# Minibinder variants against a nucleoside deaminase

The target is a nucleoside deaminase, an enzyme of a family that removes amino groups from nucleobases. Its binding site spans a stretch of beta strand and the helices on either side, mixing small hydrophobic side chains with polar and charged ones.

Target sequence: MTRNQIVMTDAERGAMRAVADHACDLHAAGHDIVFTAAVVLDGQVIATARNEVSDSDDPSRHAEVVAIARAAKAVGDRDLSGATLLASCQPCEMCLATMRWAGIGRVIFAAQKANIADTYFRFPGLGISDYHAACEGCFDFLGGVEEERVAHVYAAKGSA

Starting minibinder, 90 residues: QEKKPFPSTDKEIEEFMMKIRKEAFEEAKERRRKNPSYDLLGASWIYVAVDRYHTALENYEISGKTRKEVFRRFIKSANEEFGEFKEEDQ

Predicted complex (target, then binder):
């Protein structure tokens, strides 16, 4: 389990189960690219998303990026300090940067980088611990949450 | 595709929000029927409702001020109904 210092709240535990179930549902429905995310603020799920890259022809519309954008619009503020990002997979480099530009300091995820195809990561030699160190510990993270639930979703394919 | 104008009257806005909550409620009931441990922490109902809300809004032109206000109203109503949903499930 990739871990830093998070003890999950009930809202975060519930949201991680929902994010994982969403990925499982998309996989069962036959979707080729299955990534889901949510944002929790003040104990409330305020946004969810799935990967929209193919749907939009926009390479930046990873589930996390879409969820963060939706959250900011829902609260009417680009500053999401105090929020948690929840993801079916370990956030890539772009998604980590996006969460930090939004002020998000907590990220929880299911499938860990070691267990998914490296094509999802553009800097595959760097992991979440490297980005954590680079920003002098500016965020907390916890991986492997609900990972067993989503294992079948990611075991048979490379990432987008 | 061009987006539609977002409804301007309180009645239309309430109808928009109520439709989403009703659909999410039915989806959550079906998920619980298939998996009795579904919704133990309550997050799945709210997750579905929030997901449907954001998806539906993609079809509309809506100002930032209106979007913030409608979300606040939507989430308040969804949480009130969620409390009733949890009581029914006990």
């Amino acid at each position: 389990m990739t871990r830093n210092q998070i003890v999950m709240t009930d809202a975060e535990r519930g949201a991680m189960r929902a994010v994982a179930d969403h990925a499982c549902d998309l996989h069962a429905a036959g979707h080729d690219i299955v990534f889901t995310a949510a944002v929790v603020l003040d104990g409330q799920v305020i946004a969810t998303a799935r990967n929209e890259v193919s749907d939009s022809d926009d390479p930046s519309r990873h589930a996390e990026v879409v969820a963060i954008a939706r959250a900011a619009k829902a609260v009417g503020d680009r500053d999401l300090s105090g929020a948690t990002l929840l993801a079916s997979c370990q956030p890539c480099e772009m998604c980590l940067a996006t969460m930090r530009w939004a002020g998000i300091g907590r990220v929880i995820f299911a499938a860990q980088k070691a267990n998914i195809a490296d094509t999802y990561f553009r800097f595959p030699g760097l992991g979440i611990s490297d980005y954590h160190a680079a920003c002098e510990g500016c965020f907390d993270f916890l991986g492997g949450v609900e990972e067993e639930r989503v294992a079948h979703v990611y075991a048979a394919k490379g990432s987008a | 595709q061009e987006k539609k104008p977002f409804p301007s009257t309180d009645k239309e806005i309430e109808e928009f929000m109520m439709k989403i909550r009703k659909e999410a409620f039915e989806e959550a009931k079906e998920r619980r029927r298939k998996n009795p441990s579904y919704d133990l922490l309550g997050a799945s109902w709210i997750y579905v409702a929030v997901d449907r809300y954001h998806t539906a809004l993609e079809n509309y032109e809506i100002s930032g001020k209106t979007r913030k206000e409608v979300f606040r109203r939507f989430i308040k109503s969804a949480n009130e109904e969620f409390g009733e949903f949890k009581e029914e499930d006990q």

All structures and outcomes here are computed predictions, and none comes from an experiment. Each mutant is built from the current lead and ranked against it, beginning with the starting design.

## Helical contacts across the site

For F71S, predicted binding is essentially unaffected. Binder Phe71, on helix 3, lies against target Ile46 and Ala74, whereas serine reaches only Ala74. Binder Ile75 picks up target Ile46, which may make up for the missing ring. The starting design remains the current lead.

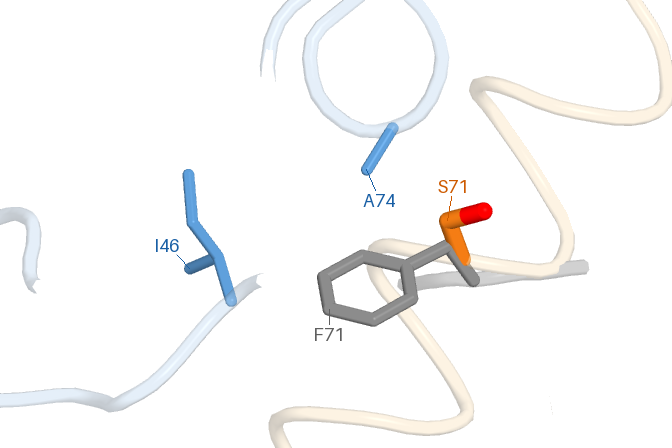
F71S beside target Ile46 and Ala74, with the old side chain in gray, the new one in orange and target residues in blue. Throughout, dashed lines are the polar contacts of just the one model drawn; only those that persist from model to model count as bonds in the text.

Introducing R31K+Y38E is expected to leave binding intact. Lysine keeps the positive charge of binder Arg31 and its salt bridge to target Asp25. Binder loop position 38 trades a glancing contact with target Asp21 for an equally faint one with Arg149. Neither substitution is kept.

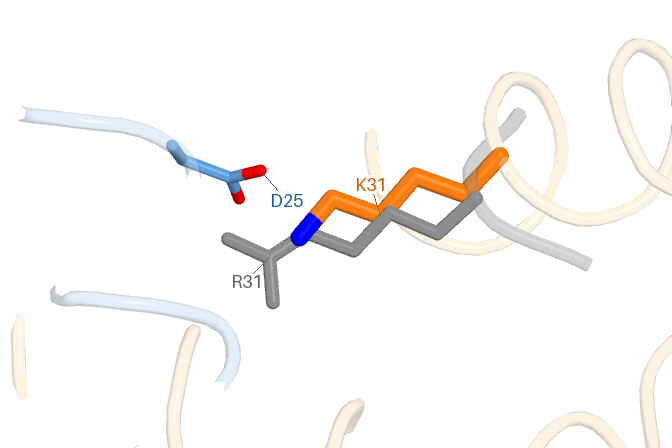
R31K beside target Asp25.

With R31N+H54Y applied, modelled binding is sharply reduced. In the current lead, binder Arg31 pairs with target Asp25, while binder His54 hydrogen-bonds to the backbone of target Ile46 and rests against Ala47 and Arg70. The mutant cannot be placed reliably, so its contacts are unknown. Lost charge, added bulk or both could be responsible, and the pair is dropped.

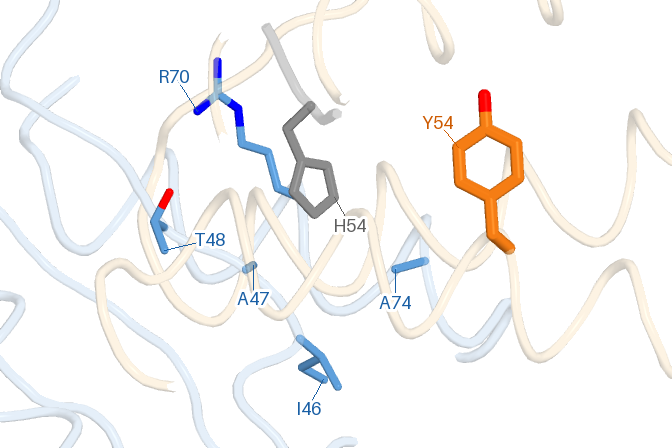
H54Y laid onto the current lead's pose, near target Ile46, Ala47 and Arg70.

## Helix 3 and the strand edge

In the case of N79Y, predicted binding improves. Binder Asn79 hydrogen-bonds to target Gln44; tyrosine instead lies along Gln44 and hydrogen-bonds to the backbone of Val45. Its length plausibly lets it cover surface while also reaching a polar group on the strand. Farther off, binder Ser37 gains a backbone hydrogen bond to target Arg149, and binder Asp39 a salt bridge to target Arg17. This mutant becomes the current lead.

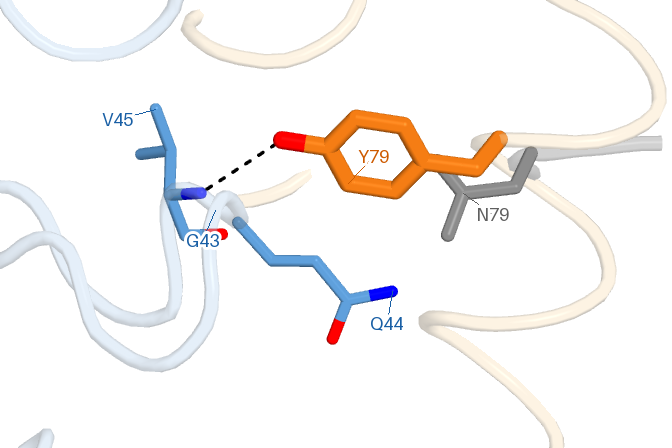
N79Y beside target Gly43, Gln44 and Val45.

Introducing R67W+F71V is predicted to lower binding. Tryptophan at binder position 67 touches target Lys73, as arginine does. Valine at 71 keeps target Ala74 but gives up Ile46, which binder Ile75 takes over. F71S makes the same exchange harmlessly in the starting design, casting some suspicion on the tryptophan, but neither substitution is isolated and both are set aside.

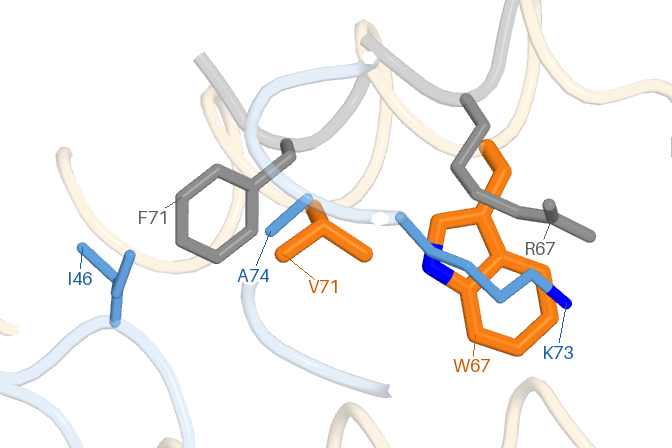
R67W+F71V with target Ile46, Lys73 and Ala74.

With Y79H applied, computed binding is reduced. Histidine touches and hydrogen-bonds to target Gln44 but lacks tyrosine's bond to the Val45 backbone. Binder Ser37 also loses its bond to target Arg149. Since asparagine and histidine both bond to Gln44 and both rank below tyrosine, reaching the backbone seems to matter more. Binder Tyr79 stays.

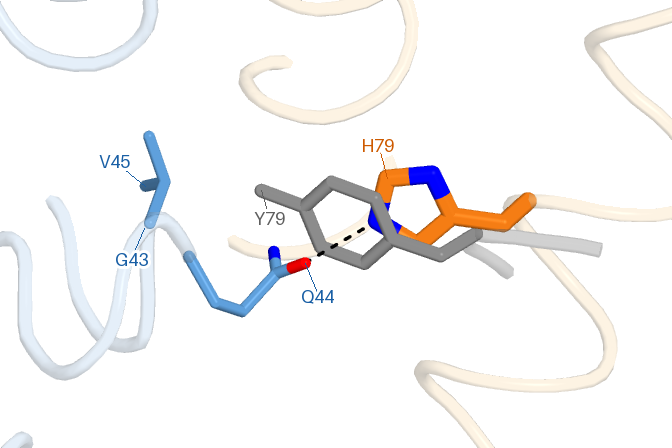
Y79H beside target Gly43, Gln44 and Val45.

## Helix 2 and the loop before it

For Y47T+V50L, predicted binding suffers badly. Binder Tyr47 nestles among target Ala18, Val19, His22 and Thr48, with a hydrogen bond to His22. Threonine loses Val19 and His22, though it gains target Val45 and a backbone hydrogen bond to Thr48. Binder Val50 spans target Val45 through Thr48, whereas leucine meets only Val45 and Ile46. Binder Asp51 also loses its hydrogen bond to target Thr48. Either substitution could contribute, and neither is kept.

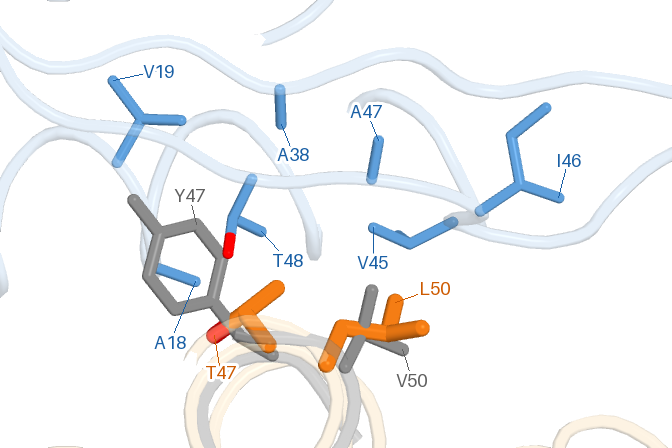
Y47T+V50L with target Ala18, Val19 and the strand from Val45 to Thr48.

Introducing Y47I alone is expected to lower binding greatly. Isoleucine touches target Ala18, Val45 and Thr48 but misses Val19 and His22, and binder Val50 loses contact with Thr48. Hydrophobicity apparently cannot replace the reach and hydroxyl group of tyrosine, so the current lead stands.

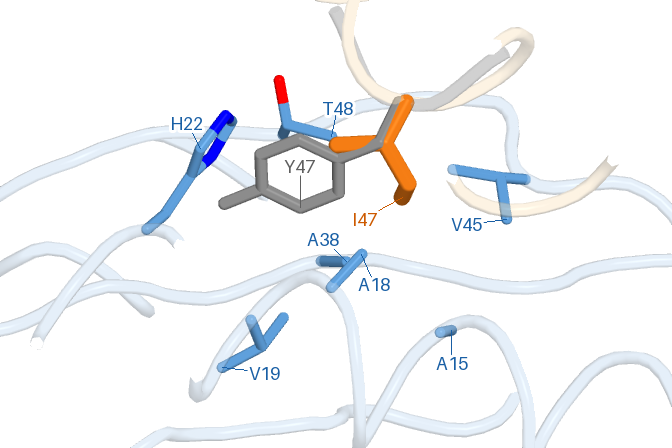
Y47I among target Ala18, Val19, His22, Val45 and Thr48.

With Y47V applied, modelled binding is reduced. Valine meets the same target residues as isoleucine and likewise forfeits Val19 and His22, again suggesting that a short side chain cannot bridge the target's helix and strand. The contacts do not explain why the penalty is smaller here. Binder Tyr47 is retained.

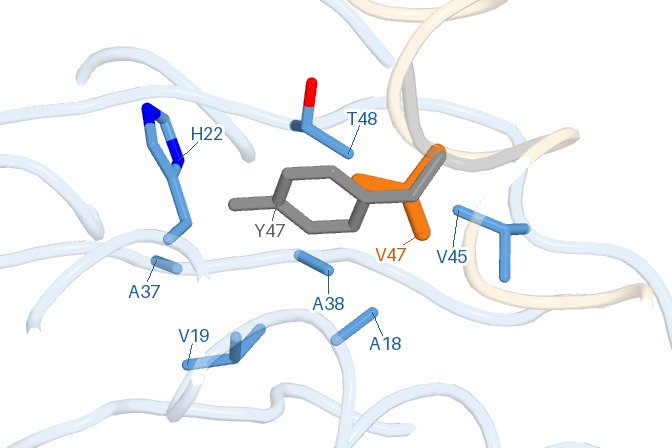
Y47V among target Ala18, Val19, His22, Val45 and Thr48.

As for S37P, predicted binding is about the same. The backbone hydrogen bond from binder Ser37 to target Arg149 gives way to a marginal contact, while binder Arg31 settles against target Asp25. That loop bond therefore looks dispensable. The proline is not carried forward.

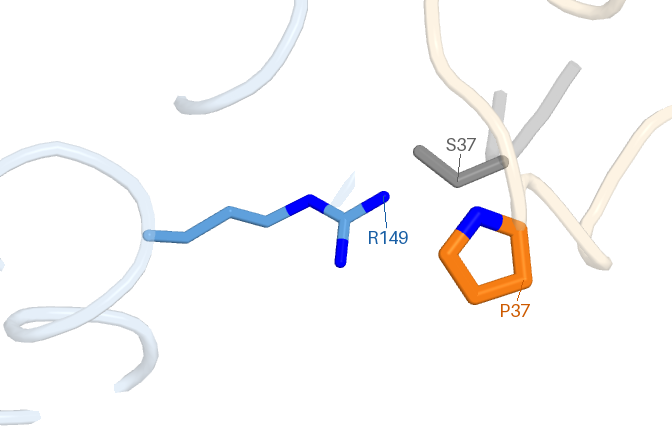
S37P beside target Arg149.

Introducing Y47S+H54V is predicted to lower binding severely. The pair removes both the binder ring that bonds to target His22 and the one that bonds to the backbone of target Ile46. No dependable bound arrangement emerges, so new contacts cannot be described. The result fits the other replacements of binder Tyr47 but leaves the share of H54V unknown. The mutant is dropped.

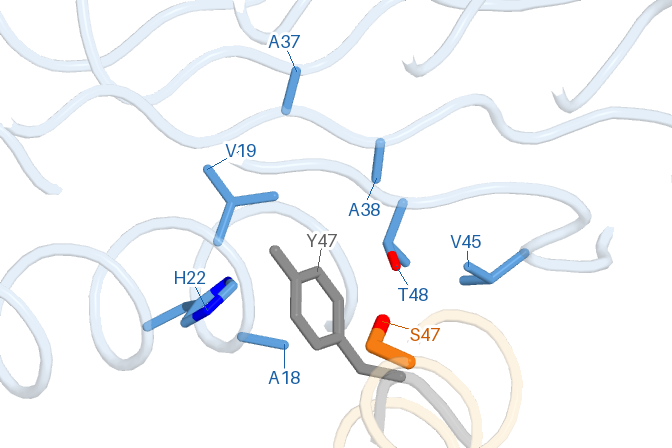
Y47S laid onto the current lead's pose, near target Ala18, Val19, His22 and Thr48.

With H54W applied, computed binding is reduced. Tryptophan preserves the hydrogen bond to the backbone of target Ile46 and the contact with Arg70, but leaves Ala47 for Lys73 and Ala74. Binder Val50 loses target Ile46, and the binder loop loses its bonds to target Arg17 and Arg149. The larger ring may shift how the whole binder sits. Binder His54 stays.

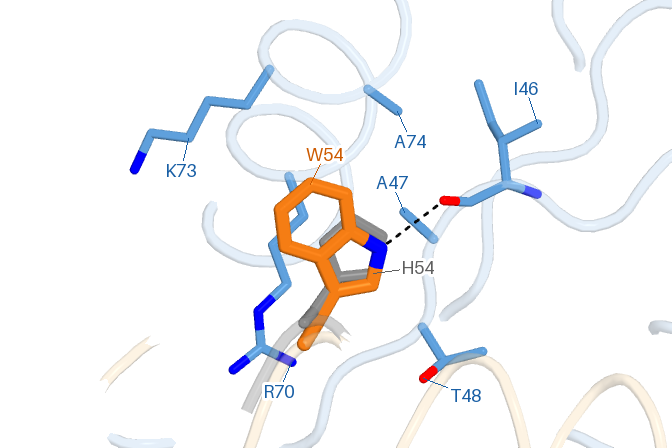
H54W with target Ile46, Ala47, Arg70, Lys73 and Ala74.

In the case of M18E+L41D, predicted binding improves. Binder position 18 has no lasting contact with the target before or after. Binder Leu41 has none either, but aspartate there forms a salt bridge with target Arg17, joining binder Asp39. Asp39 also gains a backbone hydrogen bond to target Asp21, though this brings like charges close. The new salt bridge is the likeliest explanation, but the substitutions are not tested separately. Both enter the current lead.

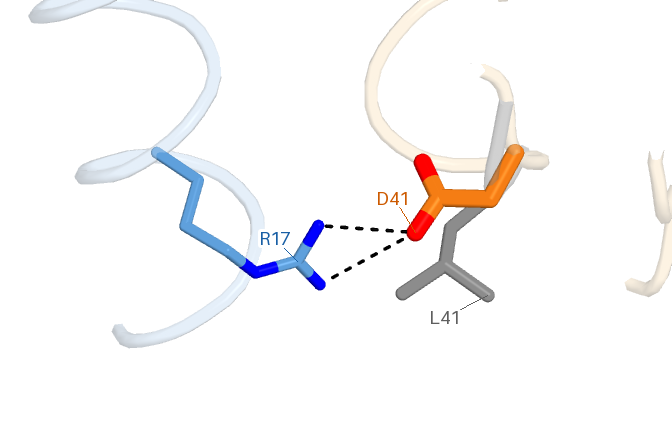
L41D beside target Arg17.

## Hydrophobic contacts around the strand

Introducing R67K+I75F is expected to lower binding steeply. Lysine at binder position 67 keeps the contact with target Lys73. Binder Ile75 touches target Gln44, and phenylalanine extends over Val45 and Ile46 as well, while the binder's own Ile46 loses target Val45. The ring may crowd the neighboring helix away from the strand, although the lysine cannot be ruled out. Neither substitution is kept.

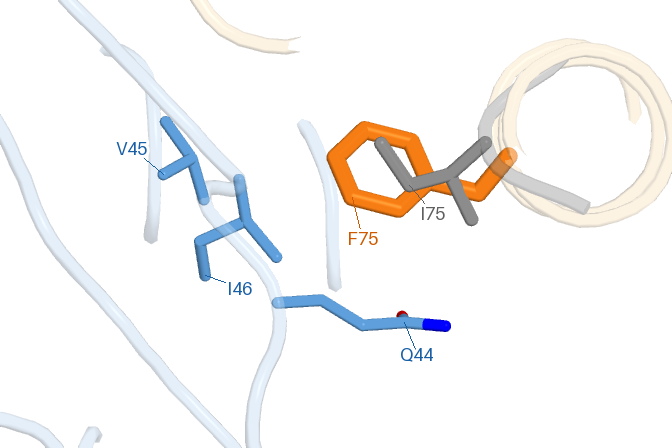
I75F with target Gln44, Val45 and Ile46.

With Y47N applied, modelled binding is greatly reduced. Asparagine retains target Ala18 and Thr48 but loses Val19 and His22, and binder Ser37 and Tyr38 let go of target Arg149 and Asp21, respectively. A new hydrogen bond from binder Ser44 to target Asp21 does not appear to compensate. A short polar side chain seems no better suited here than a short hydrophobic one, and the current lead stands.

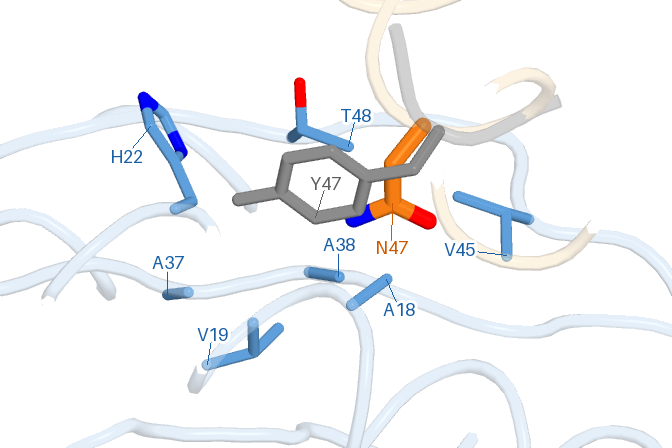
Y47N among target Ala18, Val19, His22 and Thr48.

For F71S, now made in the lead carrying M18E+L41D+N79Y, predicted binding improves. Serine again keeps target Ala74 and cedes target Ile46 to binder Ile75. Binder Lys68 gains contact with target Gly76, and binder Asp39 no longer sits close to the like charge of target Asp21. A small residue may let helix 3 settle better in this background, though the contacts do not establish why the same substitution is neutral in the starting design. It is kept.

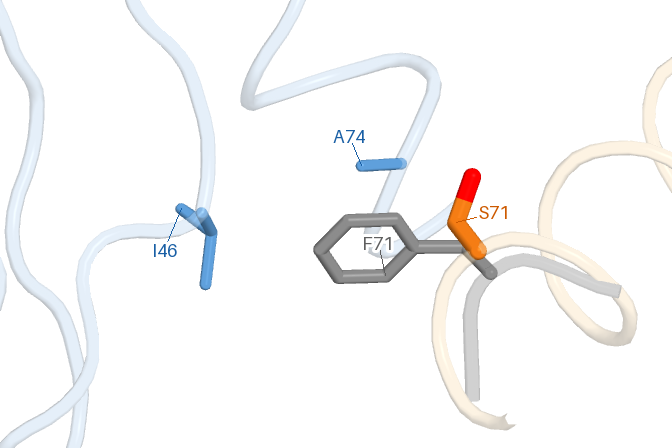
F71S beside target Ile46 and Ala74.

## The interface as a whole

The best design carries M18E+L41D+F71S+N79Y. It ranks far above the start in predicted binding, and its interface is modelled with confidence.

Final sequence: QEKKPFPSTDKEIEEFMEKIRKEAFEEAKERRRKNPSYDLDGASWIYVAVDRYHTALENYEISGKTRKEVSRRFIKSAYEEFGEFKEEDQ

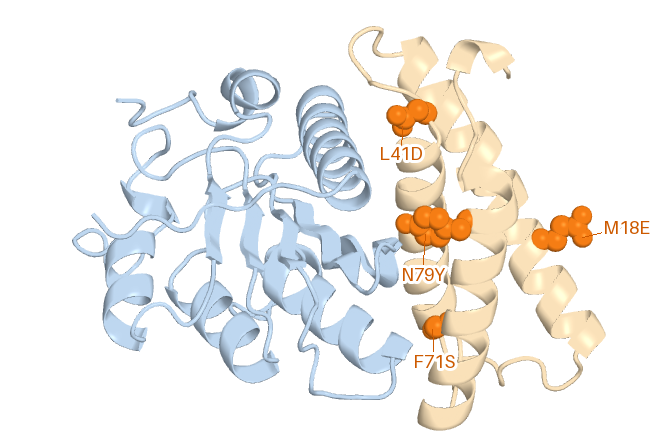
The final complex, with the target in pale blue, the binder in pale orange and side chains that differ from the start as orange spheres.

The predictions favor a binder centered on helix 2. Tyrosine at position 47 reaches target Val19 and His22, valine at 50 lies along the strand, and histidine at 54 bonds to the backbone of target Ile46. On helix 3, they favor tyrosine at 79 to reach the backbone of target Val45 and, with the other substitutions present, a small serine at 71 beside binder Ile75. Around the rim, the preferred design matches charges: acidic binder residues at 39 and 41 face target Arg17, those at 51 and 58 face target Arg70, and either arginine or lysine at 31 can pair with target Asp25. Binder positions 37 and 38 tolerate the changes tried.

The predictions disfavor shorter side chains at binder positions 47 and 79, and tryptophan at 54. Extra bulk at 50, 67 and 75 is also suspect, though that evidence comes only from paired substitutions.